Designing a two-helix minibinder against the Thermocrinis molybdenum-pterin-binding protein

The target is the molybdenum-pterin-binding protein from Thermocrinis, and the chain shown here may be only one domain of it. The binder is a minibinder of 83 residues. Both are numbered sequentially from the first residue shown.

Target sequence: MNTIKGTVVSVNSANGLCEVEVKTPLGSIYAVVLESPGEAEFVKQNKQVRCVFKETEVLLLREKVSQINLFEGTVRSLEKGRVLSTLVVDCKGQEIRVMLTSRQVDTLGLSQGKEVYMLLSPMHVVLEAEDE

Starting design: SILDIPFTLQQLEDFRLPLKALRKTVYALAWKAEAILRENVRSGKPLSDEDRAYVQSFQKLNQEYNARFKKFLLMKISYDRHQ

The predicted pose of the binder on its target:
């Protein structure tokens, strides 16, 4: 599981479906949340939030594509199992955990030090309030 | 087709609230499920029966959640079209 802190900078909502832009150290992360602006305190501009997303839902690419939620990084570490592999990708000082199949690792030619692009669907990002 | 049904706002809301609760449950389960899988990769040891059952339970609920999320998006598109 990945957690990245950020600030809500825009909200686009209709009928209980909101697209939220969160400014983070990675850049802007777009998330589709199920809360409406009146329902959740953190679905408001300038609120502090955590962006939460699963390790298995981060895609890695070797080349840039024209998409939102695309972040350039470097493979910091790789542990390769028989079926699954776990990676840590460094993006602007943030460590992002990624879980791929070992076939995906081989197909992409991934190893420590390789440059990659991380792609994350806005539908796979959950926002949590940064409450104390 | 879901896109042919003129859903009401109440029908959207009645679908959205359980979906939001299911999303919260799935993401809470994902924390431990991913930790289990990460340790399996690190150690190379087979999953225990308990850990395997936990991961399988998470995968089942995650598949259900993804299907319901897709359905909600289609319901929302249909609602907007019939306004």
């Amino acid at each position: 599981m990945n957690t990245i802190k950020g600030t809500v900078v825009s909200v686009n909502s209709a009928n209980g479906l909101c697209e939220v832009e969160v400014k983070t150290p990675l850049g802007s992360i777009y998330a589709v949340v199920l809360e409406s602006p009146g329902e959740a305190e953190f679905v408001k501009q300038n609120k502090q939030v955590r962006c939460v997303f699963k390790e298995t839902e981060v895609l890695l690419l070797r080349e840039k594509v024209s998409q939102i939620n695309l972040f350039e990084g470097t493979v910091r570490s790789l542990e390769k199992g028989r079926v699954l592999s776990t990676l840590v990708v460094d993006c602007k000082g943030q460590e992002i955990r990624v879980m791929l199949t070992s076939r995906q690792v081989d197909t992409l030619g991934l190893s420590q030090g390789k440059e990659v692009y991380m792609l994350l669907s806005p539908m796979h990002v959950v926002l949590e309030a940064e409450d104390e | 087709s879901i896109l042919d049904i003129p859903f009401t706002l109440q029908q959207l809301e009645d679908f959205r609230l359980p979906l939001k609760a299911l999303r919260k449950t799935v993401y809470a389960l994902a924390w431990k499920a991913e930790a289990i899988l990460r340790e399996n990769v690190r150690s190379g040891k087979p999953l225990s029966d308990e850990d395997r059952a936990y991961v399988q339970s998470f995968q089942k609920l995650n598949q259900e959640y993804n299907a319901r999320f897709k359905k909600f998006l289609l319901m929302k598109i249909s609602y907007d079209r019939h306004q």

The site on the target is built mostly from strands and the loops between them. Its apolar part includes Leu17, Val32, Val33, Leu34, Met99, Met123 and Val126, with Met1 nearby. Around these sit charged residues: Glu35, Glu39, Glu55 and Glu79 are negative, while Lys54 and Arg97 are positive. Asn15 and Gly16 form a polar edge in a loop.

The binder lays two helices across this surface. In the starting design, helix 1 runs from Leu9, near the target's Asn15, to Arg42, near the target's Glu79. Helix 2 contributes Phe58, Phe69, Phe72, Leu73 and Lys76. Every structure here is a model and every outcome a computed ranking; nobody has measured binding in the laboratory.

Each trial edits the current lead, meaning the best design so far, and is compared with it.

Trial 1. It is through asparagine in place of Lys20 and valine in place of Phe69 that the binder is modified, and its predicted affinity for the target falls. The starting design stays the current lead. Lys20, on helix 1, packs against the target's Leu34 and Glu35 and forms a salt bridge with Glu39. Phe69, on helix 2, packs against Leu34 from the other side. The variant has no reliably modelled interface, so its new contacts cannot be read. A likely reason is that asparagine has no charge to offer Glu39 and valine is much smaller than phenylalanine, though the two effects cannot be separated here.

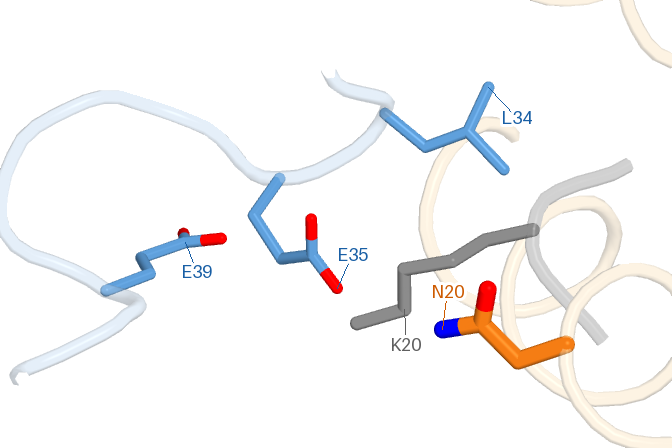
Asparagine in place of the binder's Lys20, with the target's Leu34, Glu35 and Glu39; the old side chain is gray, the new one orange and the target's residues blue. Only one of the repeated predictions is pictured each time, with dashes for its possible hydrogen bonds; only those that persist from model to model count as bonds in the text.

Trial 2. The modelled interaction between the target and the variant with methionine in place of Arg23 and glutamine in place of Lys76 is essentially unaffected. The current lead does not change. Arg23, on helix 1, packs against the target's Leu34 and Val126 in the starting design, and methionine keeps only Val126. Lys76, near the end of helix 2, packs against Ala14, Asn15 and Leu17. Glutamine still packs against Leu17 and hydrogen-bonds to the backbone of Ala14 and Asn15. The new polar contacts may offset what is lost, which would fit the level result.

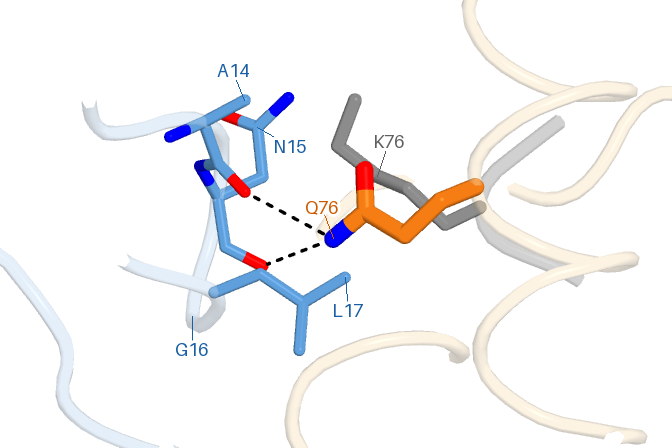
Glutamine in place of the binder's Lys76, with the target's Ala14, Asn15, Gly16 and Leu17.

Trial 3. Predicted change in binding for aspartate in place of Ala30 with valine in place of Phe69: a large decrease. The current lead does not change. Ala30 is a small residue in the middle of helix 1, packed against the target's Lys54. Phe69 again gives up its place against Leu34. This variant also lacks a dependable modelled interface. Since the same valine edit came with a smaller drop in Trial 1, aspartate at position 30 may cost more than asparagine at position 20, perhaps because a charged group sits poorly where a small apolar one was packed.

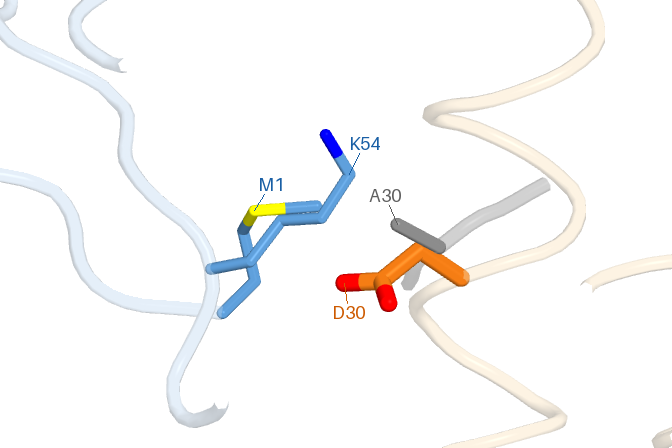
Aspartate in place of the binder's Ala30, with the target's Met1 and Lys54.

Trial 4. Here aspartate in place of Asn62 and methionine in place of Leu73 raise predicted binding, and both edits carry forward into a new current lead. Asn62, on helix 2, makes only slight contact with the target's Lys54 and Glu57. Aspartate forms a salt bridge with Lys54, although it also brings a negative charge close to Glu57. Leu73 packs against Leu17 and Met123, and methionine keeps only Leu17. The new charge pairing with Lys54 is the likelier source of the gain, but the edits were not tested apart.

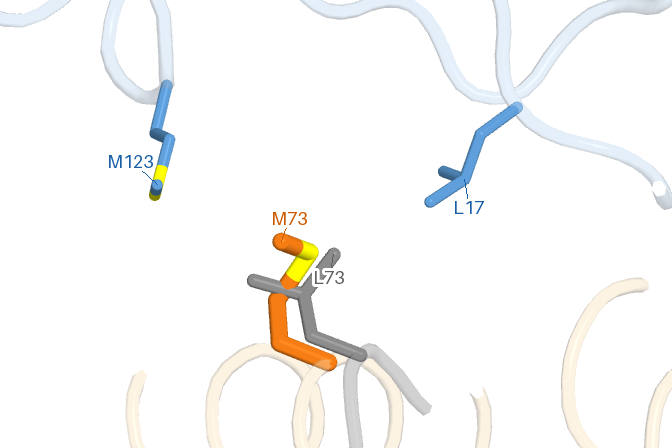
Methionine in place of the binder's Leu73, with the target's Leu17 and Met123.

Trial 5. It is the variant with methionine in place of Arg68 and isoleucine in place of Lys76 whose binding to the target is assessed here, and that binding is predicted to be stronger than that of the current lead. Both edits carry forward. Position 68, on helix 2, has no steady contact with the target before or after. Lys76 packs against Asn15 and Leu17, while isoleucine packs against Leu17 alone. Nearby, Phe72 gains packing against Gly16, but Leu9 loses its contact with Asn15 and Tyr27 its hydrogen bond to Lys54. An apolar side chain probably suits Leu17 better than a charged one, though any contribution from position 68 remains unknown.

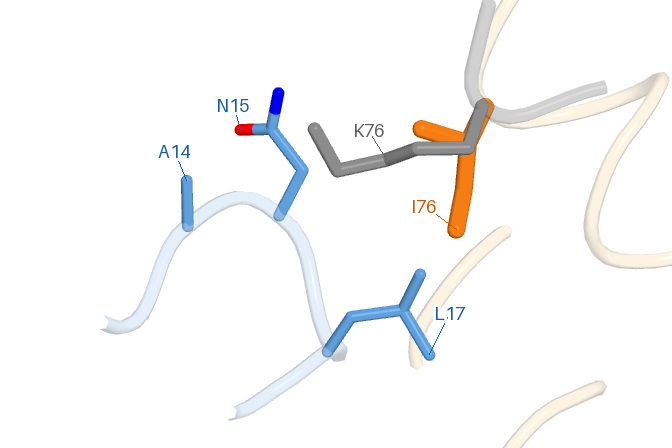
Isoleucine in place of the binder's Lys76, with the target's Ala14, Asn15 and Leu17.

Trial 6. It is through histidine in place of Arg38 and lysine in place of Ile76 that the binder is modified, and its predicted affinity falls. The current lead is kept. Arg38, towards the end of helix 1, forms a salt bridge with the target's Glu55 and packs against Thr86 and Arg97, despite sharing a positive charge with Arg97. Histidine packs against all three and hydrogen-bonds to Glu55 and Arg97, but the salt bridge is gone. Lys76 hydrogen-bonds to the backbone of Asn15 and loses the packing against Leu17. Losing a full charge opposite Glu55 and an apolar contact at Leu17 could each contribute.

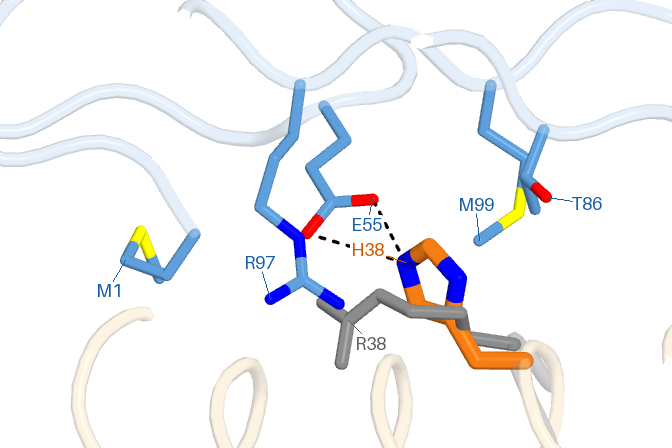
Histidine in place of the binder's Arg38, with the target's Met1, Glu55, Thr86, Arg97 and Met99.

Trial 7. The interaction between the target and the variant with phenylalanine in place of Tyr27 and tyrosine in place of Phe72 is predicted to be about as good as before. The current lead is kept. Tyr27, on helix 1, packs against the target's Lys54 and Val126 and hydrogen-bonds to the backbone of His124. Phenylalanine loses that bond but adds packing against Met1 and Val52. Phe72, on helix 2, packs against Gly16, Leu17 and Leu34. Tyrosine gives up Leu17 and hydrogen-bonds to the backbone of Gly16. Both replacements remain large and aromatic, which may be why the exchange comes out level.

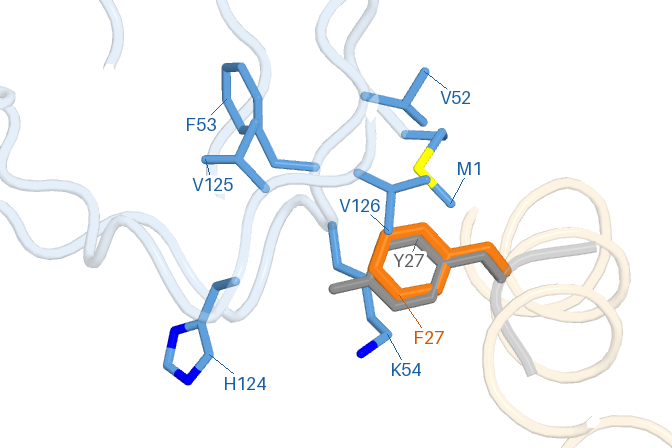
Phenylalanine in place of the binder's Tyr27, with the target's Met1, Val52, Phe53, Lys54, His124, Val125 and Val126.

Trial 8. Predicted change in binding for glutamate in place of Phe72 with asparagine in place of Met73: a large decrease. The current lead is kept. These neighbours on helix 2 face the target's apolar patch, with Phe72 against Gly16, Leu17 and Leu34, and Met73 against Leu17. The variant's interface is not modelled with confidence. The probable reason is that a negative charge and a polar amide replace two apolar side chains beside leucines, with the share of each unknown.

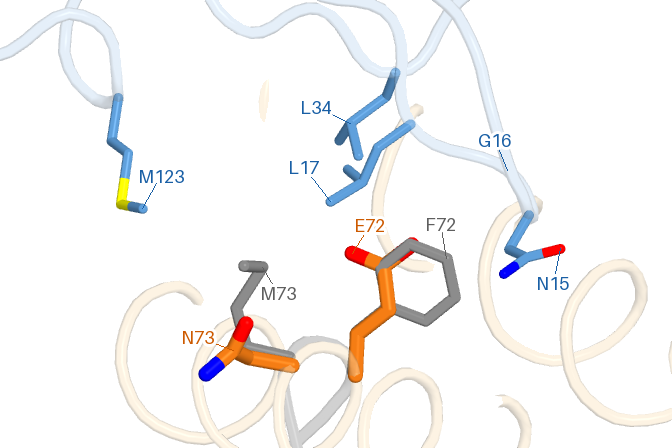
Glutamate in place of the binder's Phe72 and asparagine in place of Met73, laid onto the earlier design's pose, with the target's Asn15, Gly16, Leu17, Leu34 and Met123.

Trial 9. Here proline in place of Arg16 and valine in place of Asp62 lower predicted binding by a wide margin, and the current lead is kept. Arg16, early in helix 1, packs against the target's Gly16, hydrogen-bonds to the backbone of Leu34 and forms a salt bridge with Glu39. Asp62 holds the salt bridge with Lys54 that appeared in Trial 4. No trustworthy interface is modelled for the variant. Both edits remove a charged partner, and proline also tends to disrupt a helix, so the drop is unsurprising even though it cannot be divided between them.

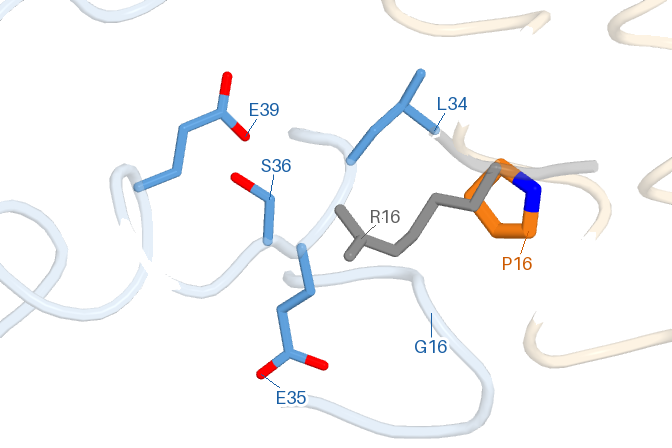
Proline in place of the binder's Arg16, with the target's Gly16, Leu34, Glu35, Ser36 and Glu39.

Trial 10. It is the variant with tyrosine in place of Arg38 and asparagine in place of Asp80 whose binding is assessed here, and that binding is predicted to be far weaker than that of the current lead, which is kept. Tyrosine at position 38 still packs against the target's Thr86 but loses the salt bridge with Glu55 and the packing against Arg97. Asp80, near the end of helix 2, hydrogen-bonds to Asn15, and asparagine does the same. Phe72 also loses its contact with Gly16. The uncharged tyrosine opposite Glu55 is the more visible loss, though the asparagine edit may contribute.

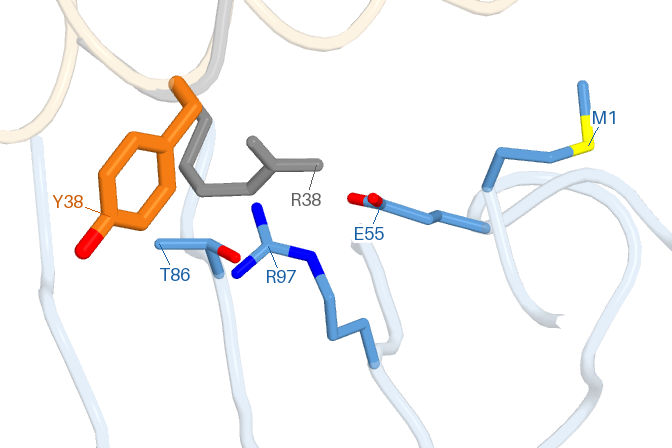
Tyrosine in place of the binder's Arg38, with the target's Met1, Glu55, Thr86 and Arg97.

Trial 11. It is through tyrosine in place of Leu12 and threonine in place of Val26 that the binder is modified, and its predicted affinity falls sharply. The current lead is kept. Leu12, on helix 1, has only a faint contact with the target's Asn15. Tyrosine packs against Asn15 and Gly16 and hydrogen-bonds to the backbone of Asn15. Val26 grazes Lys54, and so does threonine. Elsewhere, Lys20 loses its packing against Glu39 and Phe72 its packing against Gly16. These contacts do not explain so large a drop, since the edited positions themselves gain more than they lose.

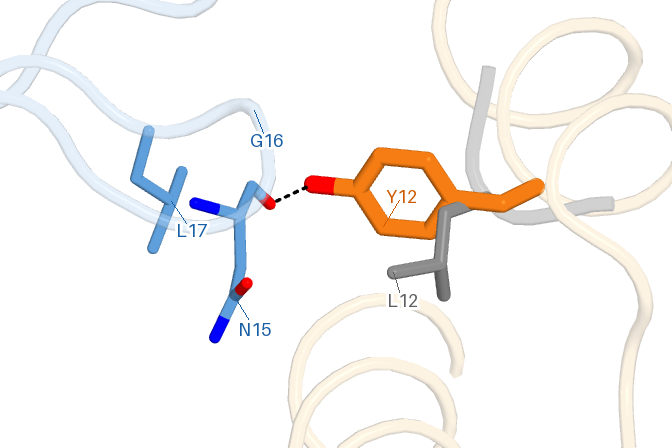
Tyrosine in place of the binder's Leu12, with the target's Asn15, Gly16 and Leu17.

Trial 12. The interaction between the target and the variant with glycine in place of Tyr27 and methionine in place of Leu37 suffers, according to the prediction. The current lead is kept. Glycine gives up Tyr27's packing against the target's Lys54 and Val126 and its hydrogen bond to the backbone of His124, leaving a trace of contact with Met1. Leu37, further along helix 1, packs against Leu84 and Met99, and methionine keeps only Met99. Ala30 gains packing against Met1 and Arg38 against Glu55. Glycine has no side chain to fill the space left by tyrosine, which probably matters, but the methionine edit is not ruled out.

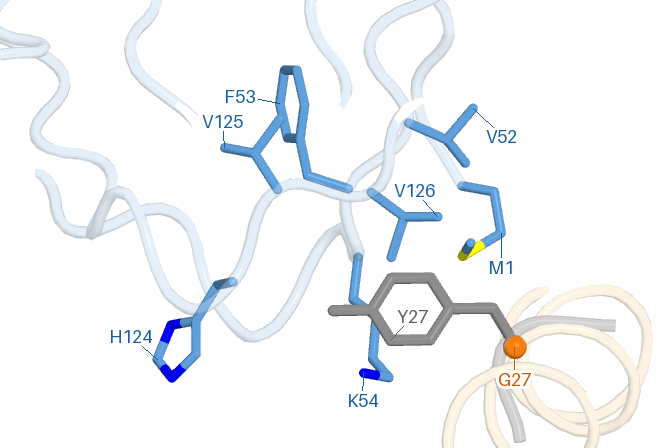
Glycine in place of the binder's Tyr27, with the target's Met1, Val52, Phe53, Lys54, His124, Val125 and Val126.

Trial 13. Predicted change in binding for histidine in place of Tyr65 with leucine in place of Met73: none to speak of. The current lead is kept. Position 65, on helix 2, has no steady contact with the target in either version. Leucine at position 73 packs against Leu17, as methionine does, and also reaches Met123. Tyr27 gains packing against Val52. Leucine and methionine are both apolar and similar in size, which fits a level outcome.

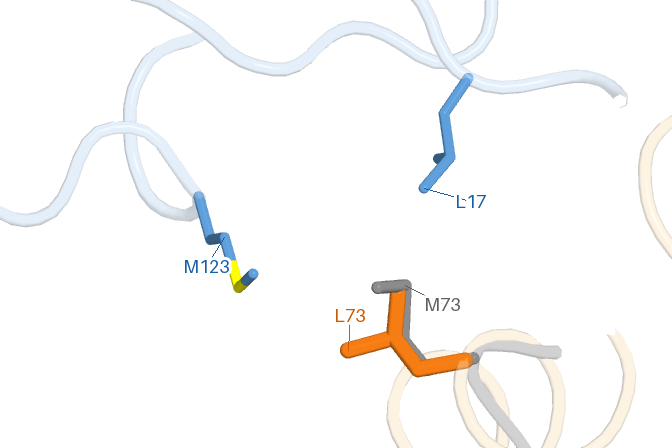
Leucine in place of the binder's Met73, with the target's Leu17 and Met123.

Trial 14. Here glutamine in place of Arg23 and glutamate in place of Leu74 lower predicted binding, and the current lead is kept. In this lead, Arg23 hydrogen-bonds to the backbone of the target's Val32, Met123 and Val125 and packs against Leu34 and Val126. Glutamine retains only the packing against Val126. Position 74, on helix 2, has no steady contact with the target in either version. Lys20 gains a salt bridge with Glu35, and Tyr27 gains contacts with Met1 and Lys54. The shorter, uncharged glutamine probably cannot replace arginine's bonds, though glutamate could also have an effect that the contacts do not show.

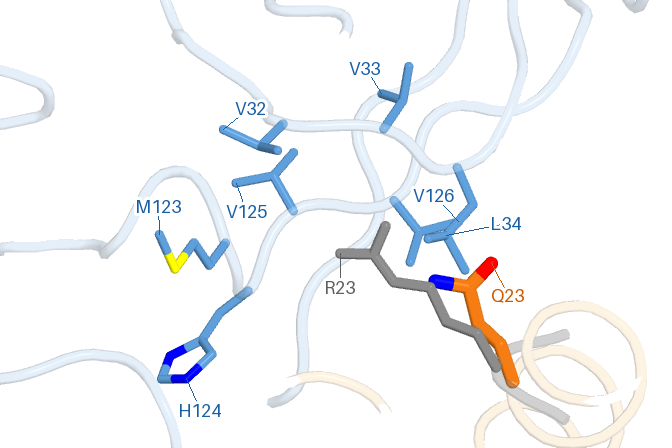
Glutamine in place of the binder's Arg23, with the target's Val32, Val33, Leu34, Met123, His124, Val125 and Val126.

Trial 15. It is the variant with tyrosine in place of both Leu19 and Phe72 whose binding is assessed here, and that binding is predicted to be weaker than that of the current lead, which is kept. Leu19, on helix 1, packs against the target's Leu34, while tyrosine hardly meets it. Tyr72 packs against Leu34 but not Gly16 or Leu17. Arg16 loses its packing against Gly16 and its hydrogen bond to the backbone of Leu34, and Lys20 no longer packs against Leu34. Because tyrosine at position 72 came without a loss in Trial 7, the bulkier, more polar side chain at position 19 is the likelier problem, without being isolated.

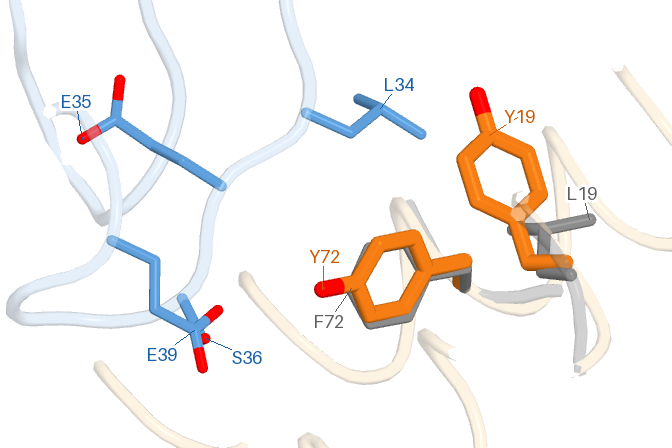
Tyrosine in place of the binder's Leu19 and Phe72, with the old binder laid onto the new pose and the target's Leu34, Glu35, Ser36 and Glu39.

Trial 16. It is through tyrosine in place of Phe58 and leucine in place of Met73 that the binder is modified, and its predicted affinity rises. Both edits carry forward. Phe58, at the start of helix 2, packs against the target's Lys54, and tyrosine barely reaches it. Leucine packs against Met123 instead of Leu17, and Ala30 gains packing against Met1. The contacts do not clearly explain the gain. The same leucine edit was level in Trial 13 beside a different partner, which points towards tyrosine at position 58 without proving it.

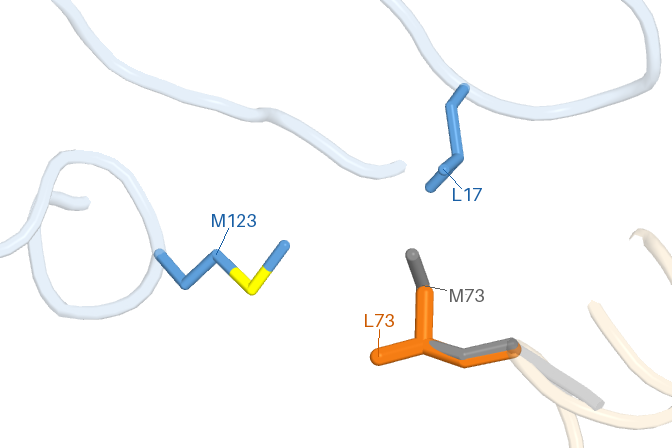
Leucine in place of the binder's Met73, with the target's Leu17 and Met123.

The variant from Trial 16 is the overall best, and it ranks far better than the starting design in the predictions. It differs from the start by tyrosine at position 58, aspartate at 62, methionine at 68 and isoleucine at 76; position 73 is leucine again, as it was at the outset.

Final design: SILDIPFTLQQLEDFRLPLKALRKTVYALAWKAEAILRENVRSGKPLSDEDRAYVQSYQKLDQEYNAMFKKFLLMIISYDRHQ

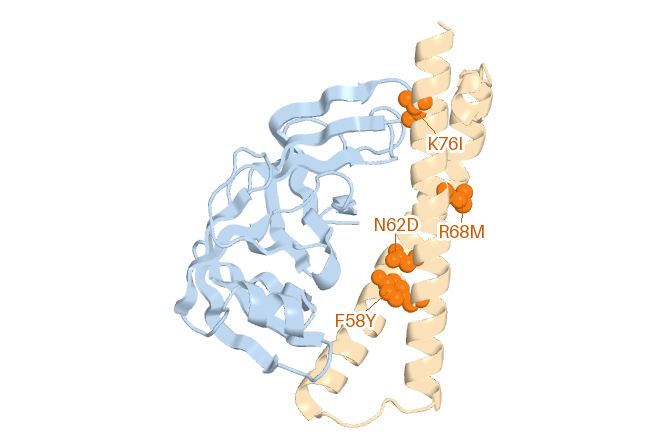
The whole final complex, with the target in pale blue, the binder in pale orange and the side chains that differ from the start as orange spheres.

What this target wants from a binder

The predictions favor positive side chains on helix 1 opposite the target's glutamates. Arg16 and Lys20 pair with Glu39, and Arg38 pairs with Glu55. Every replacement tried at these positions came with a predicted loss, always alongside a second edit. Arg23 does a different job, bonding to the backbone of Val32, Met123 and Val125. Glutamine there accompanied a loss, while methionine was level in the starting design, where those bonds were absent from the model.

Between these charges, the target's apolar patch calls for apolar side chains. Leu19, Phe69 and Phe72 meet Leu34, and Phe72 and Ile76 meet Leu17. Position 72 appears to need an aromatic ring, position 73 accepts leucine or methionine, and position 27 does well with tyrosine or phenylalanine. On helix 2, a negative side chain at position 62 suits Lys54.

The predictions advise against charged or polar groups at the apolar positions, glycine at position 27, aspartate at position 30 and proline within helix 1. Tyrosine at position 12 also deserves caution, because added contacts there came with a large predicted loss. As the edits were made in pairs, these lessons are best guesses about each position, and single edits would be the way to test them.